# Reshaping a minibinder against the signal recognition particle 19 kDa protein

The target is the signal recognition particle 19 kDa protein from a Thermoprotei archaeon: MKGRDYLVIWPVYFDLNRSRSEGRKVAKKYAIPNPSLRDLVEAIKKLGLEHIVEENKYYPKFWWLYKGRVLVKKREPKSKLLKKIGEILRSSYELSGKRK

The starting design is a 78-residue minibinder: GGREEISEEEAEEAFRASQGAKSPREAARILASFGYSERALAKAFPEFFPPNEEVDDYDEQIREAMRLIREEMERLAQ

The site centres on an aromatic-rich target loop carrying Y58, P60, W63 and W64. The binder surrounds the two tryptophans with F15, A21 and one face of helix 2, sets helix 3 against target K57 and Y58, and lays helix 4 over target P60. Both chains have a Y58, so I specify which is meant.

All the structures and changes in binding described here are predicted, and none is measured. Each round modifies the template, meaning the best design so far.

## Round 1: Q19N and I62H

Binder Q19, in a loop, only grazes target W64 and L65, while I62 in helix 4 rests on target P60. The double change is far inferior by the score and is dropped. No reliable complex emerges. A polar histidine may cover the proline poorly, but its effect cannot be separated from that of shortening residue 19.

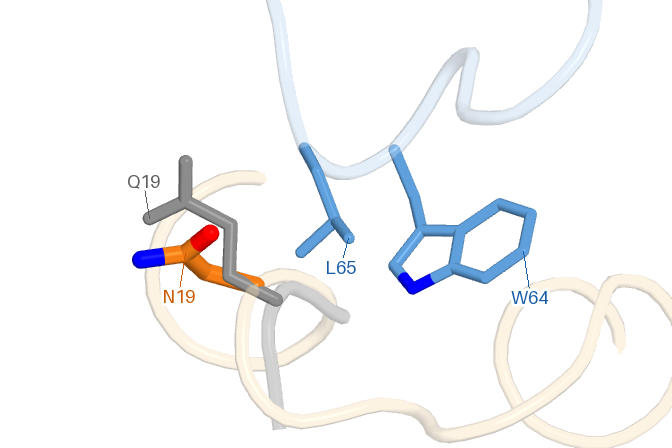
Q19N overlaid on the earlier pose near target W64 and L65, with the old side chain gray, the new one orange and target residues blue. The close-ups each come from a single predicted structure, whose polar contacts are dashed; some don't hold up in repeat predictions, and the text doesn't count them.

## Round 2: S18L

S18, in binder helix 1, makes only marginal contact with target W64. By the score, leucine is far inferior, and the binder's placement becomes uncertain. Leucine often sits well against tryptophan, so I suspect there is too little room for it here.

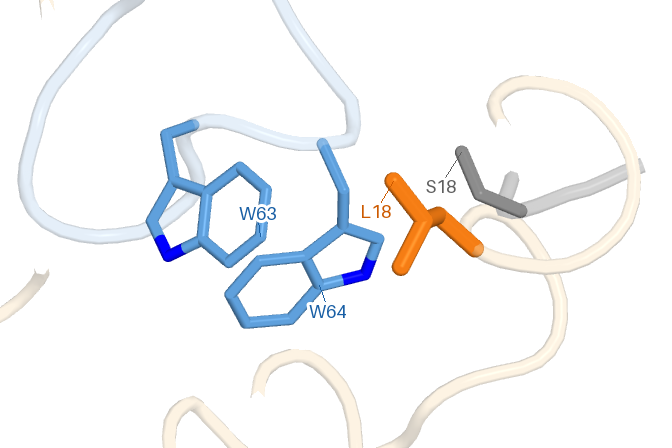
S18L beside target W63 and W64.

## Round 3: Y58D

Binder Y58, in helix 4, lies against target W10, K57 and P60 and hydrogen-bonds to the backbone of target Y58. The aspartate variant is inferior by the score, so the starting design remains the template. There is no dependable pose to inspect, but a short carboxylate probably cannot replace a ring that covers so much nonpolar surface.

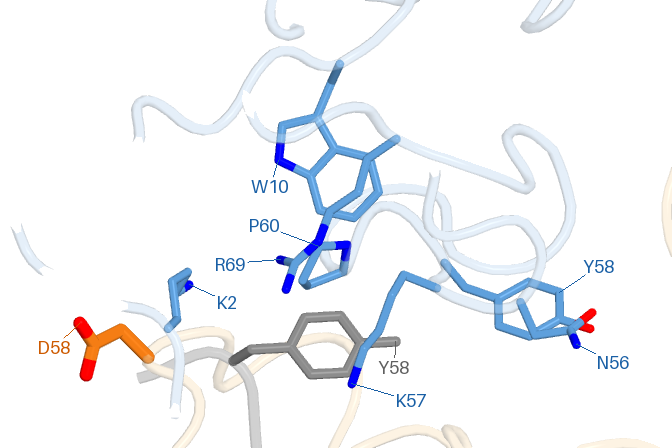
Binder Y58D overlaid on the earlier pose, among target residues including W10, K57, Y58 and P60.

## Round 4: N52D

N52 sits in the binder loop between helices 3 and 4, without a consistent partner on the target. Aspartate proves superior by the score and enters the template. It has no stable contact either, although binder Y58 now also leans on target Y58. Negative charge may suit this lysine-rich surface, but the contacts offer no direct explanation.

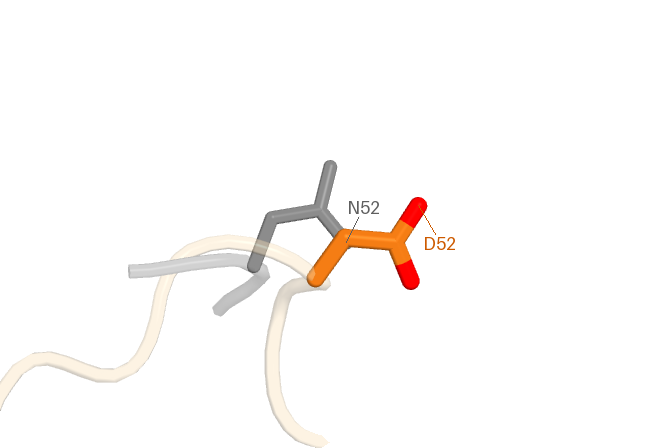
N52D, with no target residue near enough to be drawn.

## Round 5: F48M

Binder F48, in helix 3, presses against target Y58 and W63. Methionine comes out far inferior by the score and is not kept. The complex is no longer well defined, which suggests that this template depends on the phenyl ring to engage those two aromatics.

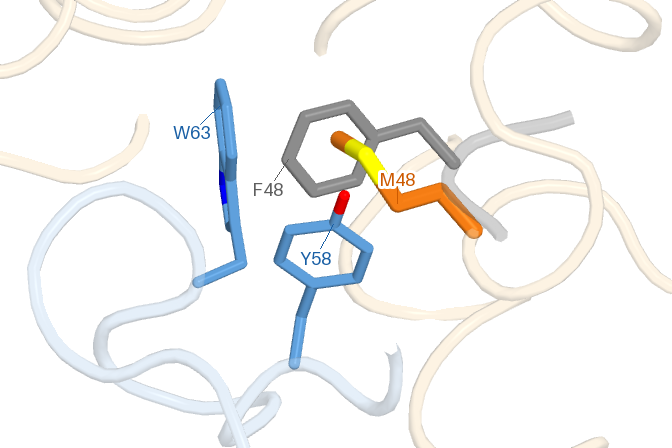
F48M with target Y58 and W63.

## Round 6: F48M and F49M

The same change at F48, the partner of target Y58 and W63, now comes with one at F49, a binder loop residue with no persistent target contact. The pair is superior by the score, and both methionines are carried forward.

The pose shifts. M48 contacts target Y58 and forms a backbone-to-backbone hydrogen bond with it, while M49 reaches target Y58, P60 and W63. Binder F15 trades target W64 for W63, and binder E12 and Q19 pick up target N56 and Y58, respectively, while binder A28 and E47 lose some packing. Since F48M alone scores so poorly, F49M makes the difference in this pairing, plausibly because its flexible side chain takes over the contact with W63.

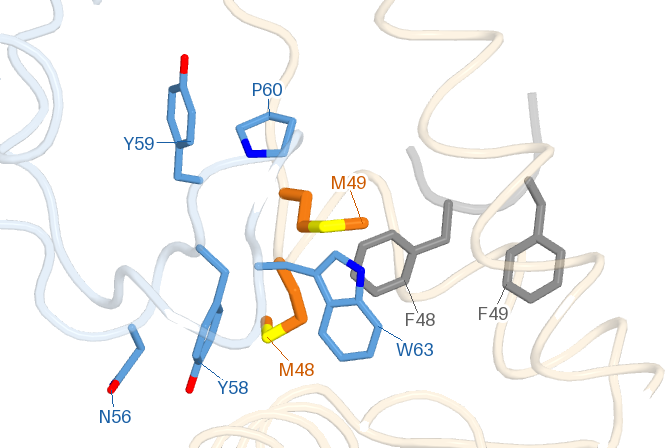
F48M and F49M, with the old binder overlaid on the new pose, near target N56, Y58, Y59, P60 and W63.

## Round 7: A27S and M49L

A27, in binder helix 2, sits against target W63 and W64, and M49 spans target Y58, P60 and W63. This variant is far inferior by the score and is discarded. Both new residues keep the same partners, and binder P50 even adds target W10, so the contacts do not explain the drop. A hydroxyl among the tryptophans or a branched side chain at 49 could fit poorly.

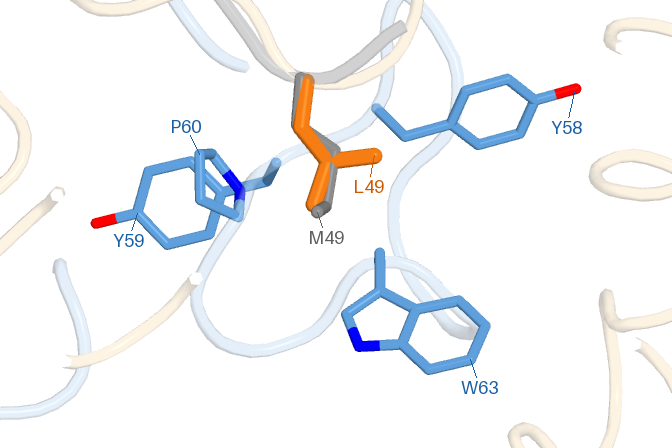
M49L against target Y58, Y59, P60 and W63.

## Round 8: E12Q

Binder E12, in helix 1, touches target N56 and hydrogen-bonds to target Y58. Glutamine is about level by the score, so E12 stays. Q12 retains the N56 contact but loses the hydrogen bond, implying that neither that bond nor the charge contributes much in this template.

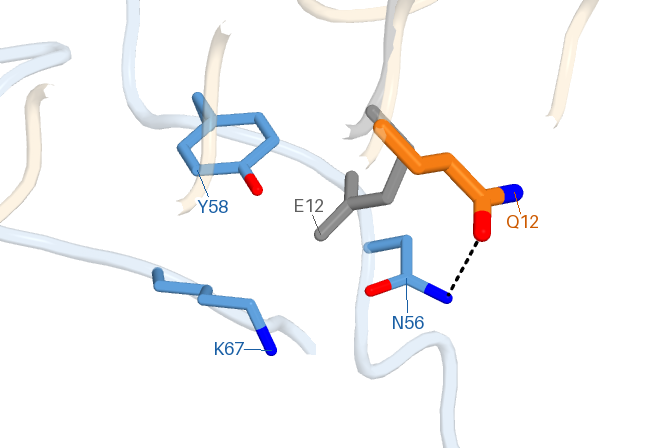
E12Q near target N56, Y58 and K67.

## Round 9: M48F and E54R

M48 holds target Y58 through packing and a backbone hydrogen bond. E54, in the binder loop, hydrogen-bonds to target Y13, lies against target K25 and K78, and forms a salt bridge with the latter. By the score the result is far inferior, and neither change is kept.

F48 preserves the methionine's interactions, whereas R54 has no lasting contact. Charge reversal beside two lysines is the likelier cause, although it is not tested alone.

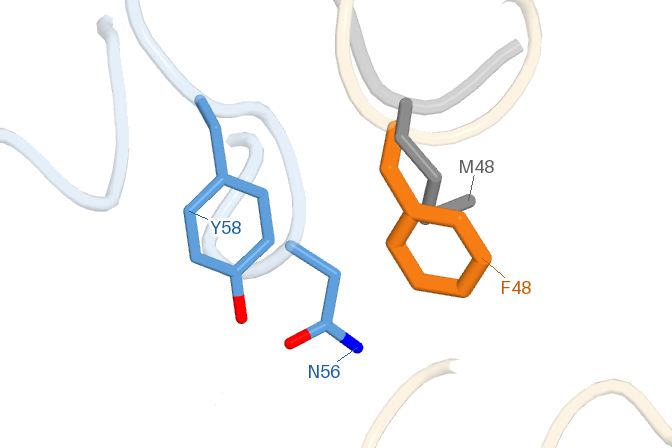
M48F beside target N56 and Y58.

## Round 10: E12Q and E54D

Two binder glutamates change: E12, which meets target N56 and Y58, and E54, which meets target Y13, K25 and K78. The score is essentially unchanged, and the template stands. Q12 again keeps only N56. D54 loses the bond to Y13 but retains the K78 salt bridge and bonds to K25 through its backbone. Together with round 9, this suggests that charge matters more than length at 54.

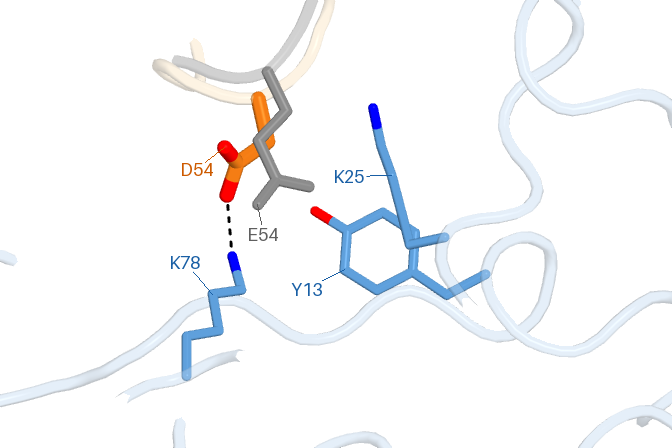
E54D with target Y13, K25 and K78.

## Round 11: E47Q and P50M

The backbone of binder E47, in helix 3, hydrogen-bonds to target K57, and P50 in the following loop rests on target K57 and R69. The combination is far inferior by the score and is set aside. Q47 only brushes K57, M50 makes a backbone hydrogen bond to R69, and binder Q61 gains a bond to the backbone of target K61. Losing proline's rigidity may loosen the loop, though either change could be responsible.

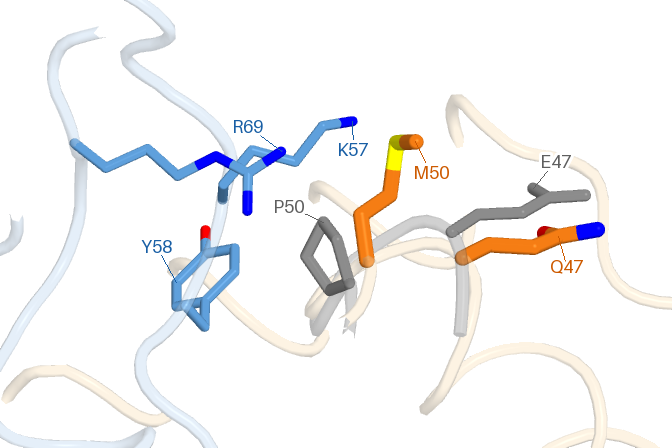
P50M and E47Q near target K57, Y58 and R69.

## Round 12: S23T and E47M

Binder loop residue S23 skims target W64, and E47 has its backbone bond to target K57. The variant roughly ties by the score and is not adopted. T23 remains peripheral and M47 keeps the bond. A main-chain interaction may tolerate different side chains, which points, without proof, toward P50M as the problem in round 11.

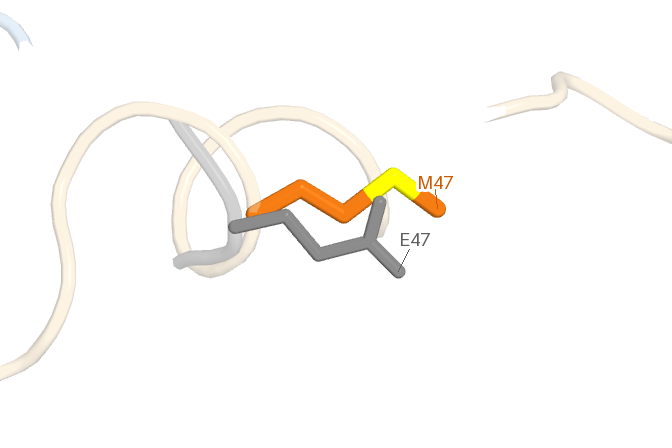
E47M, with no target residue close enough to be shown.

## Round 13: F15W and D52Y

F15, in binder helix 1, contacts target Y58 and W63. Binder D52, in the current pose, hydrogen-bonds to target W10 and Y13. Enlarging both gives a design far inferior by the score, with no trustworthy pose, so the template holds. Tryptophan may crowd the aromatic cluster, tyrosine may disrupt the carboxylate's hydrogen bonds, or both may happen.

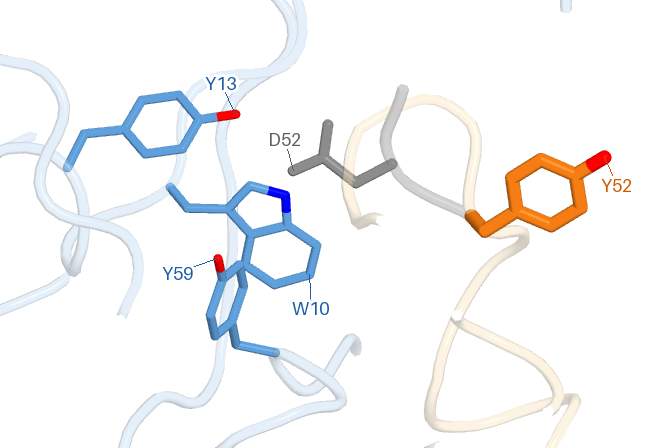
D52Y beside target W10, Y13 and Y59.

## Round 14: E12D and Q61N

Each binder side chain loses a methylene: E12, against target N56 and Y58, and Q61 in helix 4, against target K61. The shorter pair is superior by the score and joins the template.

D12 keeps the N56 contact and the hydrogen bond to target Y58, and N61 stays on K61. Along helix 1, binder E8 gains a hydrogen bond to target N56 and binder R16 reaches target K67. The helix may be seated better, but neither change can take sole credit.

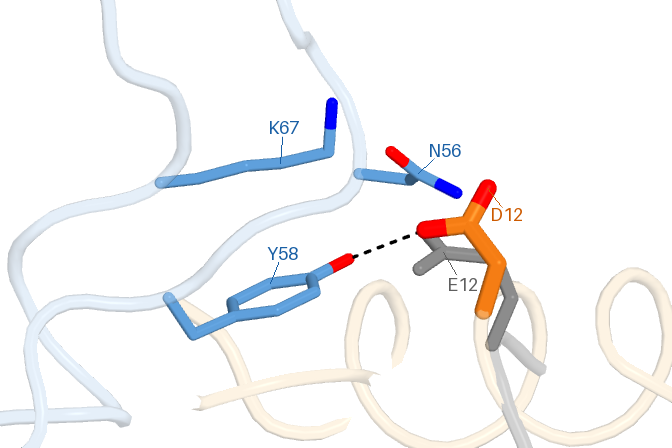
E12D with target N56, Y58 and K67.

## Round 15: A28L and Y58V

A28, in binder helix 2, now scarcely reaches target W63, while binder Y58 covers target P60. By the score this variant is far inferior, and it is dropped. Its docking is uncertain. Valine, like aspartate in round 3, removes a ring suited to lying on proline, though leucine could also be too bulky at 28.

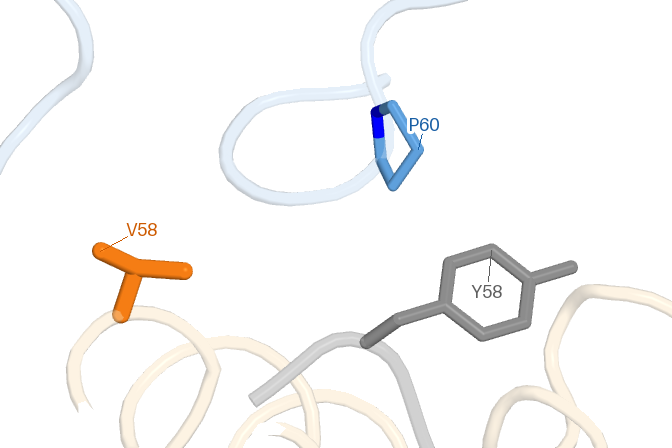
Binder Y58V overlaid on the earlier pose, next to target P60.

## Round 16: Q19I

Binder Q19 now lies among target Y58, W64 and K67 and hydrogen-bonds to the backbone of target W63. Isoleucine is superior by the score and is carried forward. It gives up the hydrogen bond but keeps the packing partners. Aromatic rings and the aliphatic stretch of a lysine probably favor a hydrophobic neighbor, a reading compatible with the poor showing of the asparagine-containing variant in round 1.

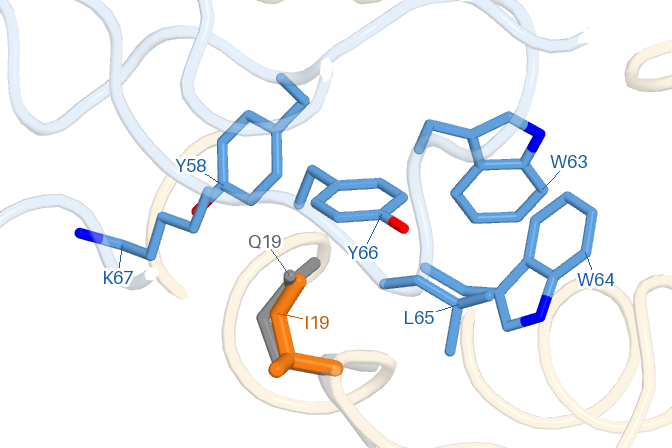
Q19I among target Y58, W63, W64, L65, Y66 and K67.

## Round 17: D12S and A65S

Binder D12 touches target N56 and bonds to target Y58 through both backbone and side chain. A65, in helix 4, abuts target W63. The double serine is far inferior by the score, cannot be placed with confidence, and is not kept. Serine may fail to reproduce the aspartate's bonding, or it may put an unsatisfied hydroxyl against the tryptophan.

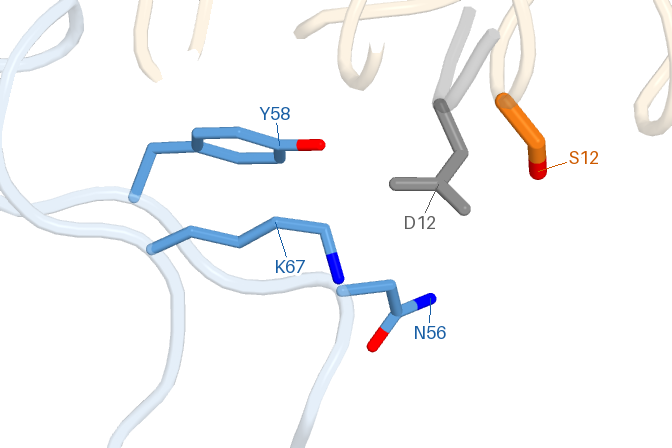
D12S overlaid on the earlier pose, with target N56, Y58 and K67.

## Round 18: E8D and D12P

Both changes fall in binder helix 1, where E8 hydrogen-bonds to target N56 and D12 engages target N56 and Y58. The design is far inferior to the template by the score, and its pose is unresolved. Proline lacks a backbone NH and probably distorts the helix, while the shorter D8 might also miss N56.

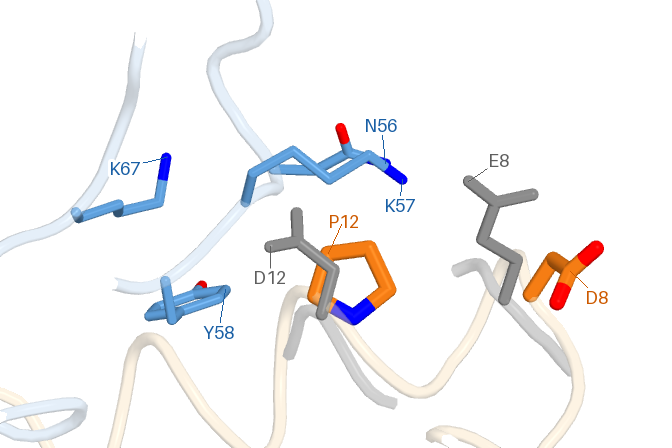
D12P and E8D overlaid on the earlier pose, near target N56, K57, Y58 and K67.

## Round 19: E8D and A21L

Binder E8, the partner of target N56, is shortened again, and loop residue A21, which nestles against target W64, is enlarged. This pair is far inferior by the score and yields no convincing complex. Leucine may crowd W64, as suspected in round 2. However, E8D is shared with round 18 and could contribute to both losses.

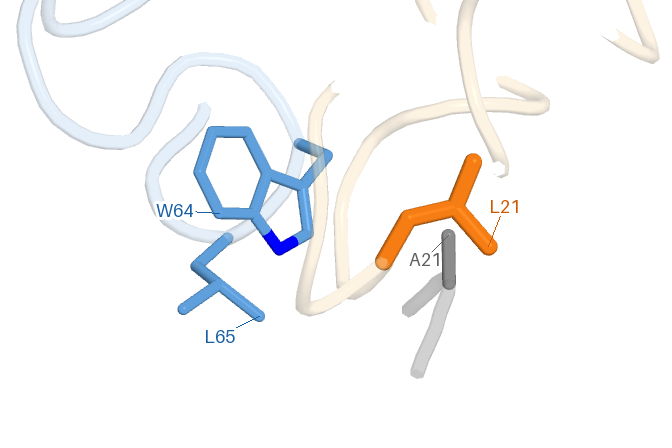
A21L overlaid on the earlier pose, beside target W64 and L65.

## The design with E12D, Q19I, F48M, F49M, N52D and Q61N

The overall best is the template from round 16, far superior to the start by the score and with a confidently predicted interface: GGREEISEEEADEAFRASIGAKSPREAARILASFGYSERALAKAFPEMMPPDEEVDDYDENIREAMRLIREEMERLAQ

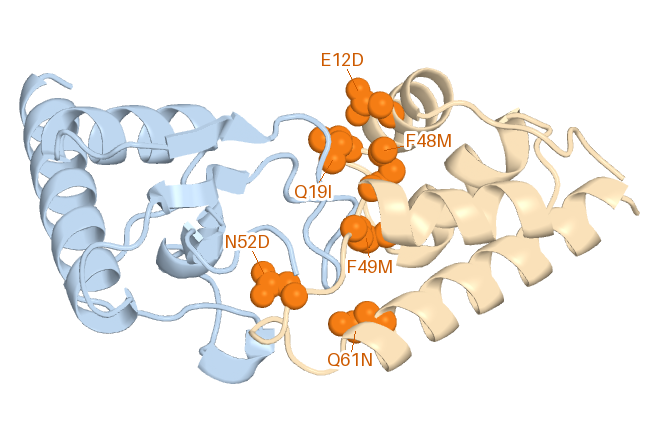
The final complex, with the target pale blue, the binder pale orange and side chains that differ from the start as orange spheres.

## What this target wants from a binder

The predictions favor a close-fitting nonpolar cover over target Y58, P60, W63 and W64. Binder F15, I19, M48 and M49 gather around target Y58, with M48 favored only alongside M49. Binder L31, F45 and A65 meet target W63, the small residues A21, P24 and A27 meet target W64, and binder V55 and Y58 cover target P60. Backbone-to-backbone hydrogen bonds tie binder G20 to target W64 and binder M48 to target Y58.

Around that core, the predictions favor acidic binder residues: D52 toward target W10, glutamate or aspartate at 54 toward target K78, and E8 and D12 near target N56. Binder positions 23 and 47 appear more tolerant.

They argue against leucine at binder position 18 and against replacing the tyrosine at 58 with a small side chain. With less certainty, because the changes come in pairs, they also disfavor extra bulk at 15, 21, 28 or 52, polar side chains at 27, 62 or 65, positive charge at 54, proline within helix 1, and loss of the loop proline at 50.